# Recognition of a glyoxalase-family protein by a nanobody

A phenylalanine stood apart in this binding site as the only residue contributed by a helix. The rest of the site comprised β-strands and a proline-rich loop. The target was a bacterial glyoxalase/fosfomycin resistance/dioxygenase domain-containing protein, and the binder was a 113-residue nanobody.

Target sequence: MKIVTSLSFKGECRAAFDFYAQVLGGKVTAAYPFGEGPPDMPVDPKYKDWLMHAWLEVGDQAIMGADLPPEFAPNIDKPKNGFDVTYHTDDPAEARRVFDALSDGGKVGTPFAETFWSPGYGNLTDKFGIPWMINTTPKQA

Starting nanobody: DVQLQASGGGSVQAGGSLRLSCVASQNIENFLVLGWYRQVPGSQRERVALIYLSYTNYAGSVEGRFTISRDNAKNSIYLQMNNLKPEDSAVYYCRAWNGEDYWGQGTQVTVSS

Computed backbone of the complex, before any changes:
Amino acid sequence: MKIVTSLSFKGECRAAFDFYAQVLGGKVTAAYPFGEGPPDMPVDPKYKDWLMHAWLEVGDQAIMGADLPPEFAPNIDKPKNGFDVTYHTDDPAEARRVFDALSDGGKVGTPFAETFWSPGYGNLTDKFGIPWMINTTPKQA
Amino acid sequence: DVQLQASGGGSVQAGGSLRLSCVASQNIENFLVLGWYRQVPGSQRERVALIYLSYTNYAGSVEGRFTISRDNAKNSIYLQMNNLKPEDSAVYYCRAWNGEDYWGQGTQVTVSS
Repeated sequence: MKIVTSLSFKGECRAAFDFYAQVLGGKVTAAYPFGEGPPDMPVDPKYKDWLMHAWLEVGDQAIMGADLPPEFAPNIDKPKNGFDVTYHTDDPAEARRVFDALSDGGKVGTPFAETFWSPGYGNLTDKFGIPWMINTTPKQA
Repeated sequence: DVQLQASGGGSVQAGGSLRLSCVASQNIENFLVLGWYRQVPGSQRERVALIYLSYTNYAGSVEGRFTISRDNAKNSIYLQMNNLKPEDSAVYYCRAWNGEDYWGQGTQVTVSS
């Protein structure tokens, strides 16, 4: 049994997943555009390069994604909220690097800084509209 | 290798119902697209219904009358066909796609007026 977050985009899935692979040190191991899928999918041909499925591996974990044409997701334009993708590391320099990289072109919520419970924490919405929390876990002394 | 075995076809009078079944030799959770298609002799195979992720889609001519479903535990895909019409007569094929296409052998549906 495995639980995997699935992120939805409006044509940006490939760019987003390439970006996450670079920032997080992962690999996109599947990327299937609609134009290479079943030829009779009920999707306007203008979406042929949109990804019907993408898979990003980061260590032993994964994130999946897709671009959802309006034929399948008429409400894809509504802002996503009520969740965050959370990156945890025990290396504060790595946490700051990831925070700064993901926030490029996006919007910082809580600036990355020490808190009473974390040596470094921040949150952001990236340039693709995905909300992130970046947290440094204390090393065991 | 994946094998799909379609069944449940037959003859029925207009207004009747049939339920088609398709059993896969592998876990159907491994497929991104599952569907039912039909073909009348001399015509190209046409989409009847499909499942993609959590979404279903129907040809306009069958919407409201046909229902596609799946049972992952039985590795099976179903097509419930209600209020059948003579123009629904065709060979019905199940399909599974995961980067490669797999098709069932077909099951004949004949609807008499």

All structures and outcomes came from computation, and none was measured experimentally. Each trial placed substitutions in the parent, the best nanobody up to that point. Numbering is sequential along each chain and follows no antibody convention.

## Trial 1: Y55S

Binder Tyr55, in CDR2, lay against target Leu68 and Phe72. After Y55S, the interface was predicted to be about as stable as before, and the parent was kept. Serine still touched target Phe72 and hydrogen-bonded to its backbone, perhaps offsetting the loss of the ring.

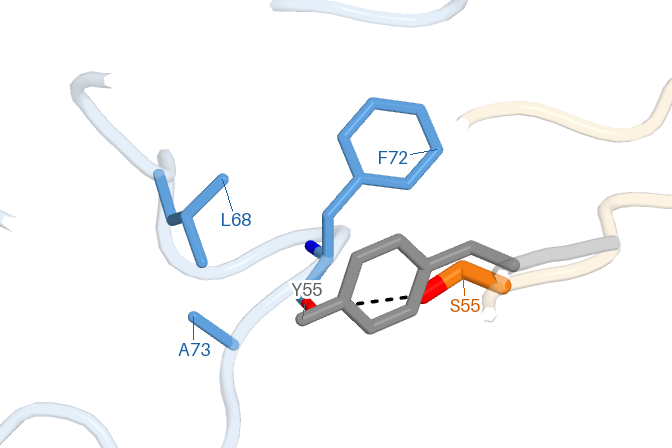
Y55S beside target Leu68 and Phe72, with the old side chain gray, the new one orange and target residues blue. Only one of the repeated predictions is pictured each time, with dashes for its possible hydrogen bonds; the description keeps to bonds found in a majority of the models.

## Trial 2: L53R and D101L

Binder Leu53 (CDR2) only grazed target Leu68, and binder Asp101 (CDR3) had no steady partner. Together, L53R and D101L improved predicted binding, and both were carried forward. The arginine hydrogen-bonded to target Ser6 and the leucine met target Pro39, although binder Arg95 lost contact with target Pro38. Either newly engaged position could have supplied the gain.

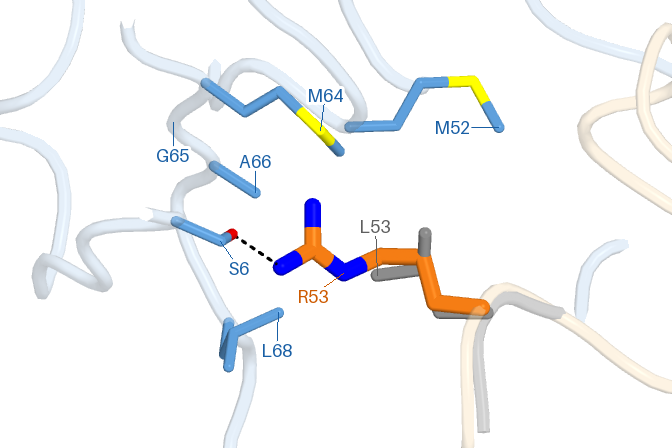
L53R near target Ser6, Met64, Ala66 and Leu68.

## Trial 3: Y52G and L101M

Binder Tyr52 (CDR2) sat among target Phe34, Met41, Met52 and Phe72 and hydrogen-bonded to the Met52 backbone. Binder Leu101 touched target Pro39. In the parent, Y52G with L101M seemed highly unfavorable to predicted binding, and neither was kept. The variant could not be placed reliably on the target. Removing a ring from so hydrophobic a cluster was the likelier cause, though the substitutions were not separated.

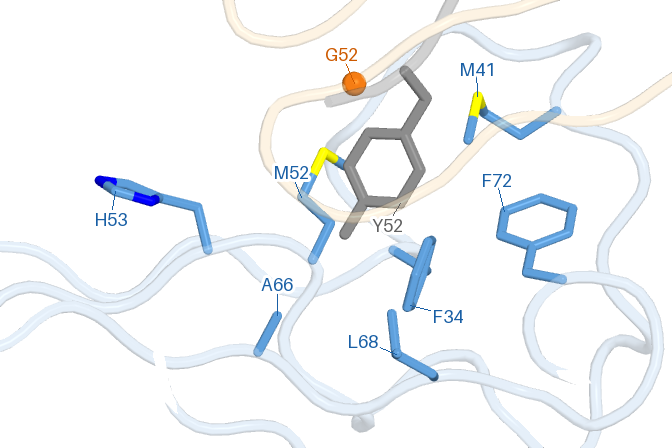
Y52G amid target Phe34, Met41, Met52 and Phe72.

## Trial 4: L32V and Y55W

Binder Leu32 (CDR1) contacted target Met52 and His53, while binder Tyr55 rested on target Leu68 and Phe72. The computed outcome of L32V with Y55W was a more stable complex, and this variant became the parent.

The valine met target Tyr32 and His53, and the tryptophan spanned target Met41, Pro42 and Phe72. Binder framework residues Tyr37 and Arg47 gained hydrogen bonds to the backbones of target Pro39 and Asp40, respectively, and binder Leu50 shifted from target Pro42 to Met41. The pair may have seated the nanobody better against the loop.

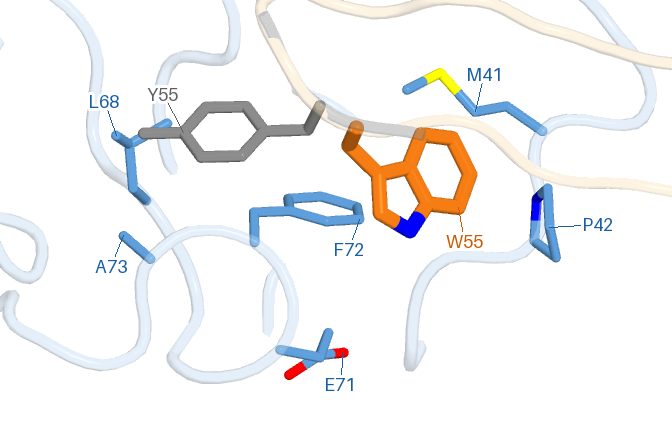
Y55W beside target Met41, Pro42 and Phe72.

## Trial 5: R95M

Binder Arg95 (CDR3), originally salt-bridged to target Asp40, now hydrogen-bonded to the backbone of target Pro39. The predicted effect of R95M on binding was favorable, and it was retained. Methionine lay against target Pro38, binder Tyr37 settled onto target Pro39, and binder Arg47 formed a salt bridge with target Asp40. A nonpolar chain probably suited the proline ring, while another arginine satisfied the nearby charge.

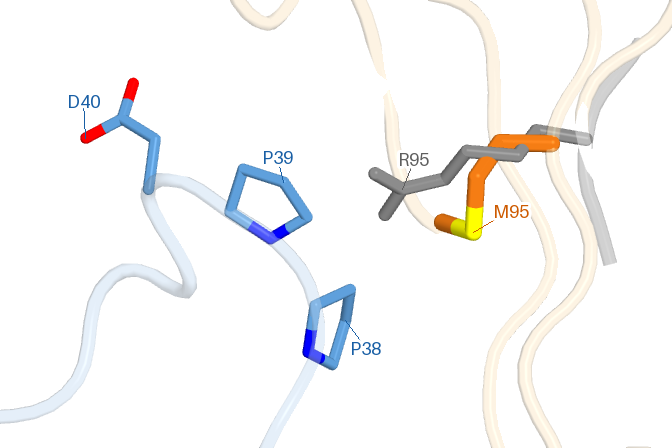
R95M beside target Pro38, Pro39 and Asp40.

## Trial 6: L50F, Y52F and R53D

In the binder's CDR2, Leu50 touched target Met41, Tyr52 occupied its hydrophobic cluster, and Arg53 reached target Ser6 and Leu68. Owing to L50F, Y52F and R53D, the modelled complex weakened greatly, so the parent stood.

Binder Phe50 added contact with target Pro42, but binder Phe52 lost target Met41 and, lacking a hydroxyl, the backbone hydrogen bond. The aspartate found no steady partner, and binder Arg47 lost its salt bridge. The forfeited polar interactions plausibly outweighed the contacts gained.

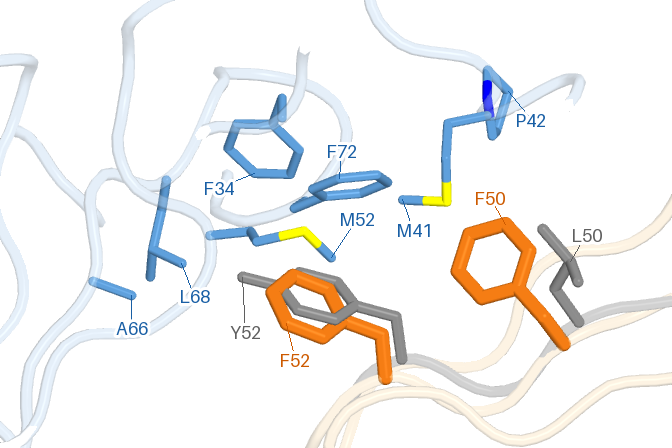
Y52F and L50F near target Phe34, Met41, Pro42 and Met52.

## Trial 7: Y52W

Binder Tyr52 combined hydrophobic packing with a hydrogen bond to the target Met52 backbone. The interface after Y52W was expected to be about as stable as before, and tyrosine stayed. Tryptophan, also an aromatic hydrogen-bond donor, preserved both roles, which probably explained the tolerance. It additionally reached target Leu68, and binder Val32 met target Met52, without evident benefit.

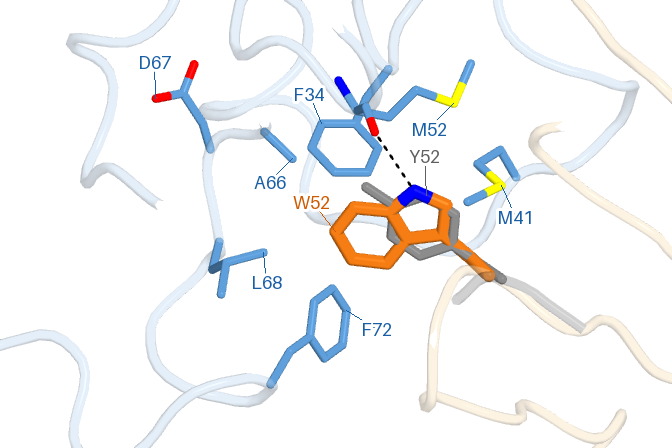
Y52W amid target Phe34, Met52, Leu68 and Phe72.

## Trial 8: Y52F, R53K and N98S

Binder Tyr52 and Arg53 hydrogen-bonded to target Met52 and Ser6, respectively, as the backbone of binder Asn98 (CDR3) did to target Tyr32. Combining Y52F, R53K and N98S impaired predicted binding, and all were discarded. Serine preserved the backbone interaction. Phenylalanine kept its packing but lost the hydrogen bond, and lysine merely brushed the strands without bonding to target Ser6. Either loss might have been responsible.

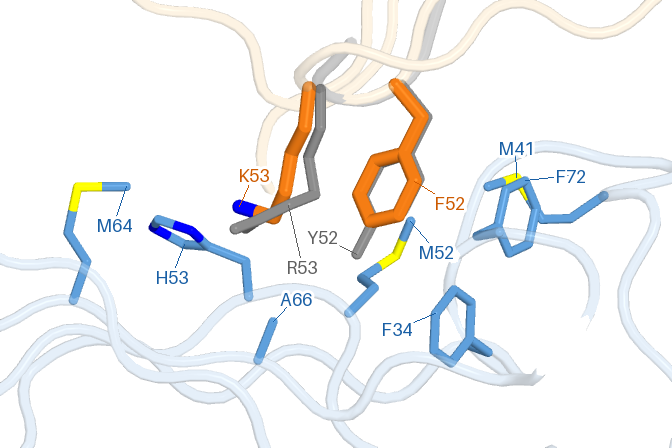
Y52F and R53K near target Phe34, Met52, His53 and Met64.

## Trial 9: Y52W, N57M and G99K

Binder Tyr52 held its usual cluster, binder Asn57 (CDR2) touched target Pro42, and binder Gly99 (CDR3) scarcely reached target Tyr32. Placed in the parent, Y52W, N57M and G99K appeared favorable to computed binding, and all were carried forward.

Tryptophan repeated its contacts from trial 7, methionine bridged target Met41, Pro42 and Phe72, and lysine lay against target Tyr32, to which binder Asn98 no longer hydrogen-bonded. Since Y52W alone had been neutral, the gain probably depended on packing added by one or both of its companions.

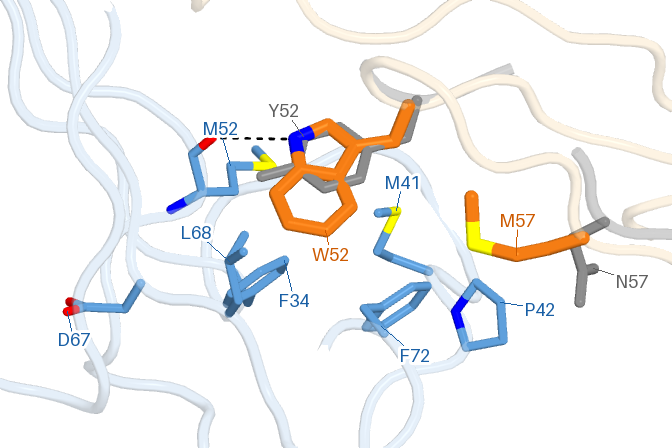
Y52W and N57M near target Met41, Pro42, Met52 and Phe72.

## Trial 10: N98Q

Binder Asn98 now only skimmed target Tyr32. The predicted outcome of N98Q was an essentially unchanged complex, and the parent remained. Glutamine made the same glancing contact, suggesting that this side chain contributed little.

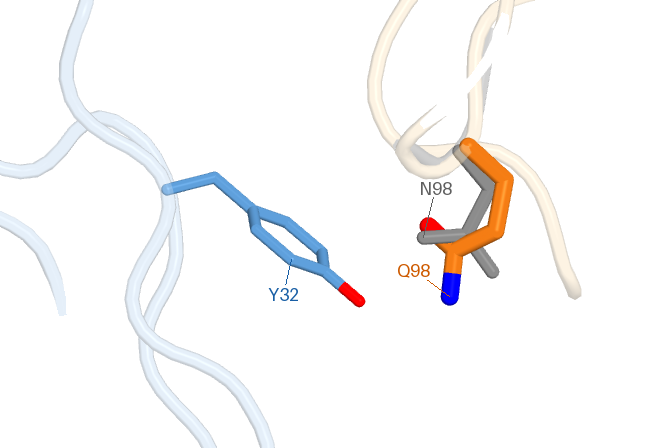
N98Q beside target Tyr32.

## Trial 11: W55Y

In this parent, binder Trp55 covered target Leu68 and Phe72 and hydrogen-bonded to the latter's backbone. The modelled effect of W55Y on binding was neutral, and tryptophan stayed. Tyrosine retained only the packing against target Phe72, while binder Arg53 gained contact with target Ala66. Alongside trial 1, this suggested a permissive position.

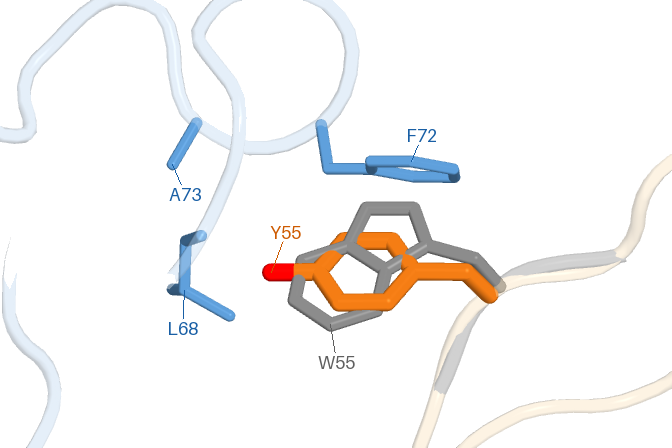
W55Y beside target Leu68, Phe72 and Ala73.

## Trial 12: R53L and M57N

Binder Arg53 hydrogen-bonded to target Ser6, and binder Met57 touched target Met41, Pro42 and Phe72. With the reversions R53L and M57N, the complex was predicted to weaken, and neither was adopted. Leucine hardly reached target Ala66 and Leu68, while asparagine held only target Pro42. Both the missing hydrogen bond and the reduced packing could have mattered.

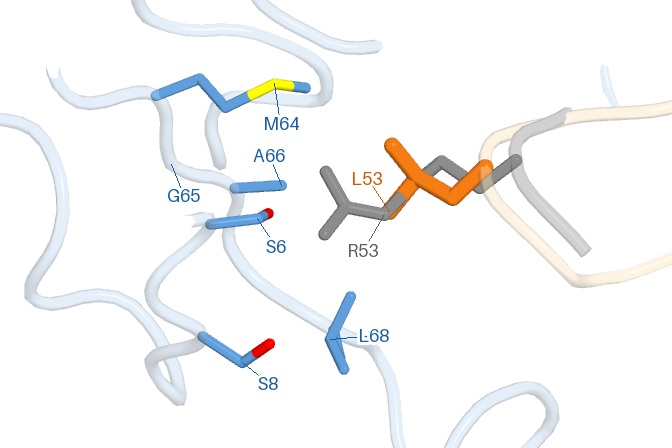
R53L near target Ser6, Ala66 and Leu68.

## Trial 13: W52D and K99L

Binder Trp52 nestled among target Phe34, Met41, Met52, Leu68 and Phe72, while binder Lys99 leaned on target Tyr32. After W52D and K99L, the computed interface was far less stable, and the parent was kept. No trustworthy bound arrangement emerged. Burying a small, charged group among nonpolar residues was probably costly, though K99L could not be excluded as a cause.

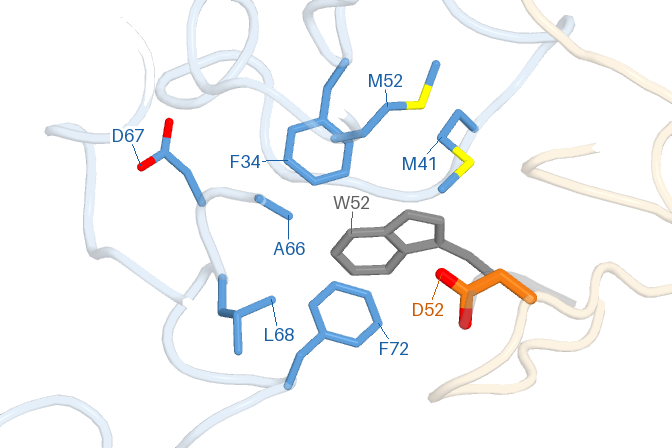
W52D, laid onto the parent's pose, amid target Phe34, Met41, Met52 and Phe72.

## Trial 14: V33P and L101F

Binder Val33 (CDR1) touched target Pro38, and binder Leu101 touched target Pro38 and Pro39. Together, V33P and L101F severely impaired predicted binding and were dropped.

Both positions kept their partners, and proline even added target Met41 and Met52, while binder Tyr37 switched from target Pro39 to Asp40. These contacts did not explain so large a decline. Proline, which restricts the backbone and lacks an amide hydrogen, may have strained the nanobody, or phenylalanine may have fitted poorly.

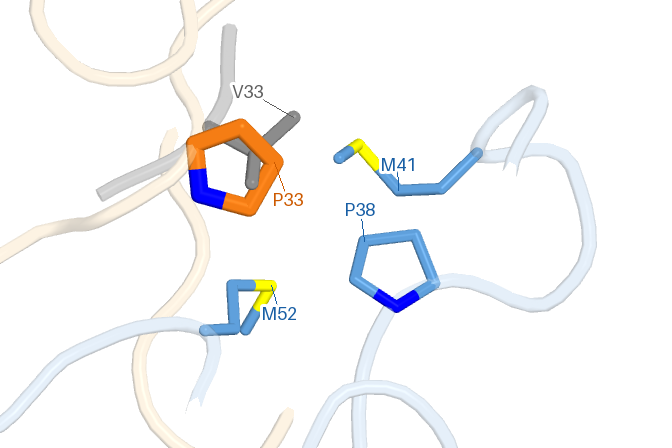
V33P near target Pro38, Met41 and Met52.

## Trial 15: R53T

Binder Arg53 still hydrogen-bonded to target Ser6. Introduced alone, R53T seemed unfavorable to predicted binding, and arginine was retained. Threonine made no lasting contact. Leucine, aspartate and lysine had also missed target Ser6, suggesting that the bond needed both arginine's reach and its guanidinium group.

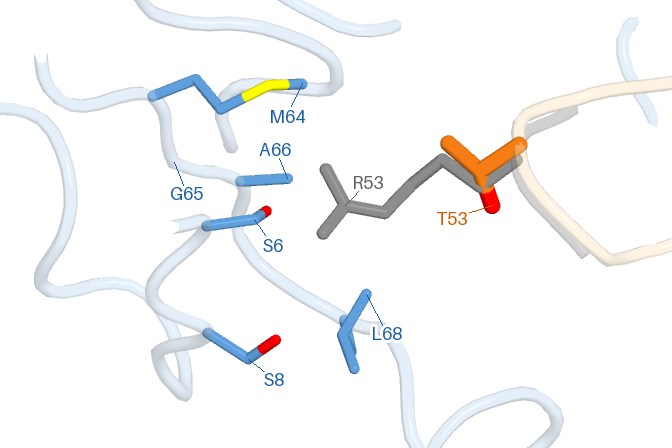
R53T near target Ser6, Ser8 and Ala66.

## What the predictions favored

The best design was that of trial 9, carrying L32V, Y52W, L53R, Y55W, N57M, R95M, G99K and D101L. Its interface was modelled with confidence, and its predicted binding far surpassed that of the starting nanobody.

Final nanobody: DVQLQASGGGSVQAGGSLRLSCVASQNIENFVVLGWYRQVPGSQRERVALIWRSWTMYAGSVEGRFTISRDNAKNSIYLQMNNLKPEDSAVYYCMAWNKELYWGQGTQVTVSS

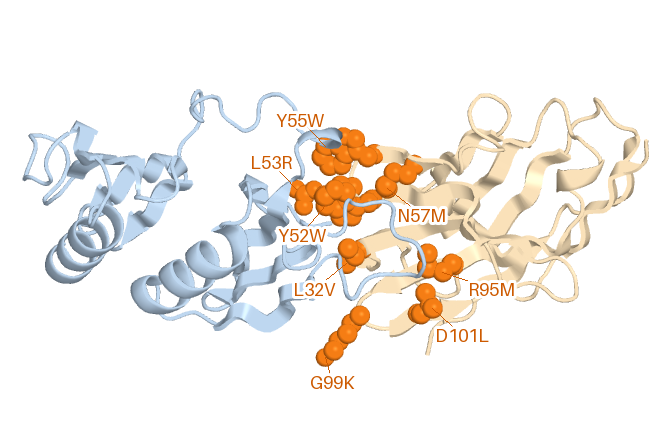
The final complex, with the target pale blue, the binder pale orange and side chains that differ from the start as orange spheres.

The predictions favored an interface centered on CDR2. Binder position 52 suited an aromatic hydrogen-bond donor, tyrosine or tryptophan, that filled the hydrophobic cluster and reached the target Met52 backbone. Binder position 53 suited arginine, directed at target Ser6.

Along the target's proline-rich loop, the predictions preferred methionine at binder position 95, with binder Trp97 packing alongside and framework Tyr37 and Arg47 supplying polar contacts. Binder Val32, Met57, Lys99 and Leu101 belonged to favorable combinations, although their individual contributions remained unresolved. Binder positions 55 and 98 tolerated the single substitutions tried.

The predictions argued against replacing binder Arg53. With less certainty, because other substitutions accompanied them, they also disfavored glycine, aspartate or phenylalanine at binder position 52, and the pairing of proline at 33 with phenylalanine at 101.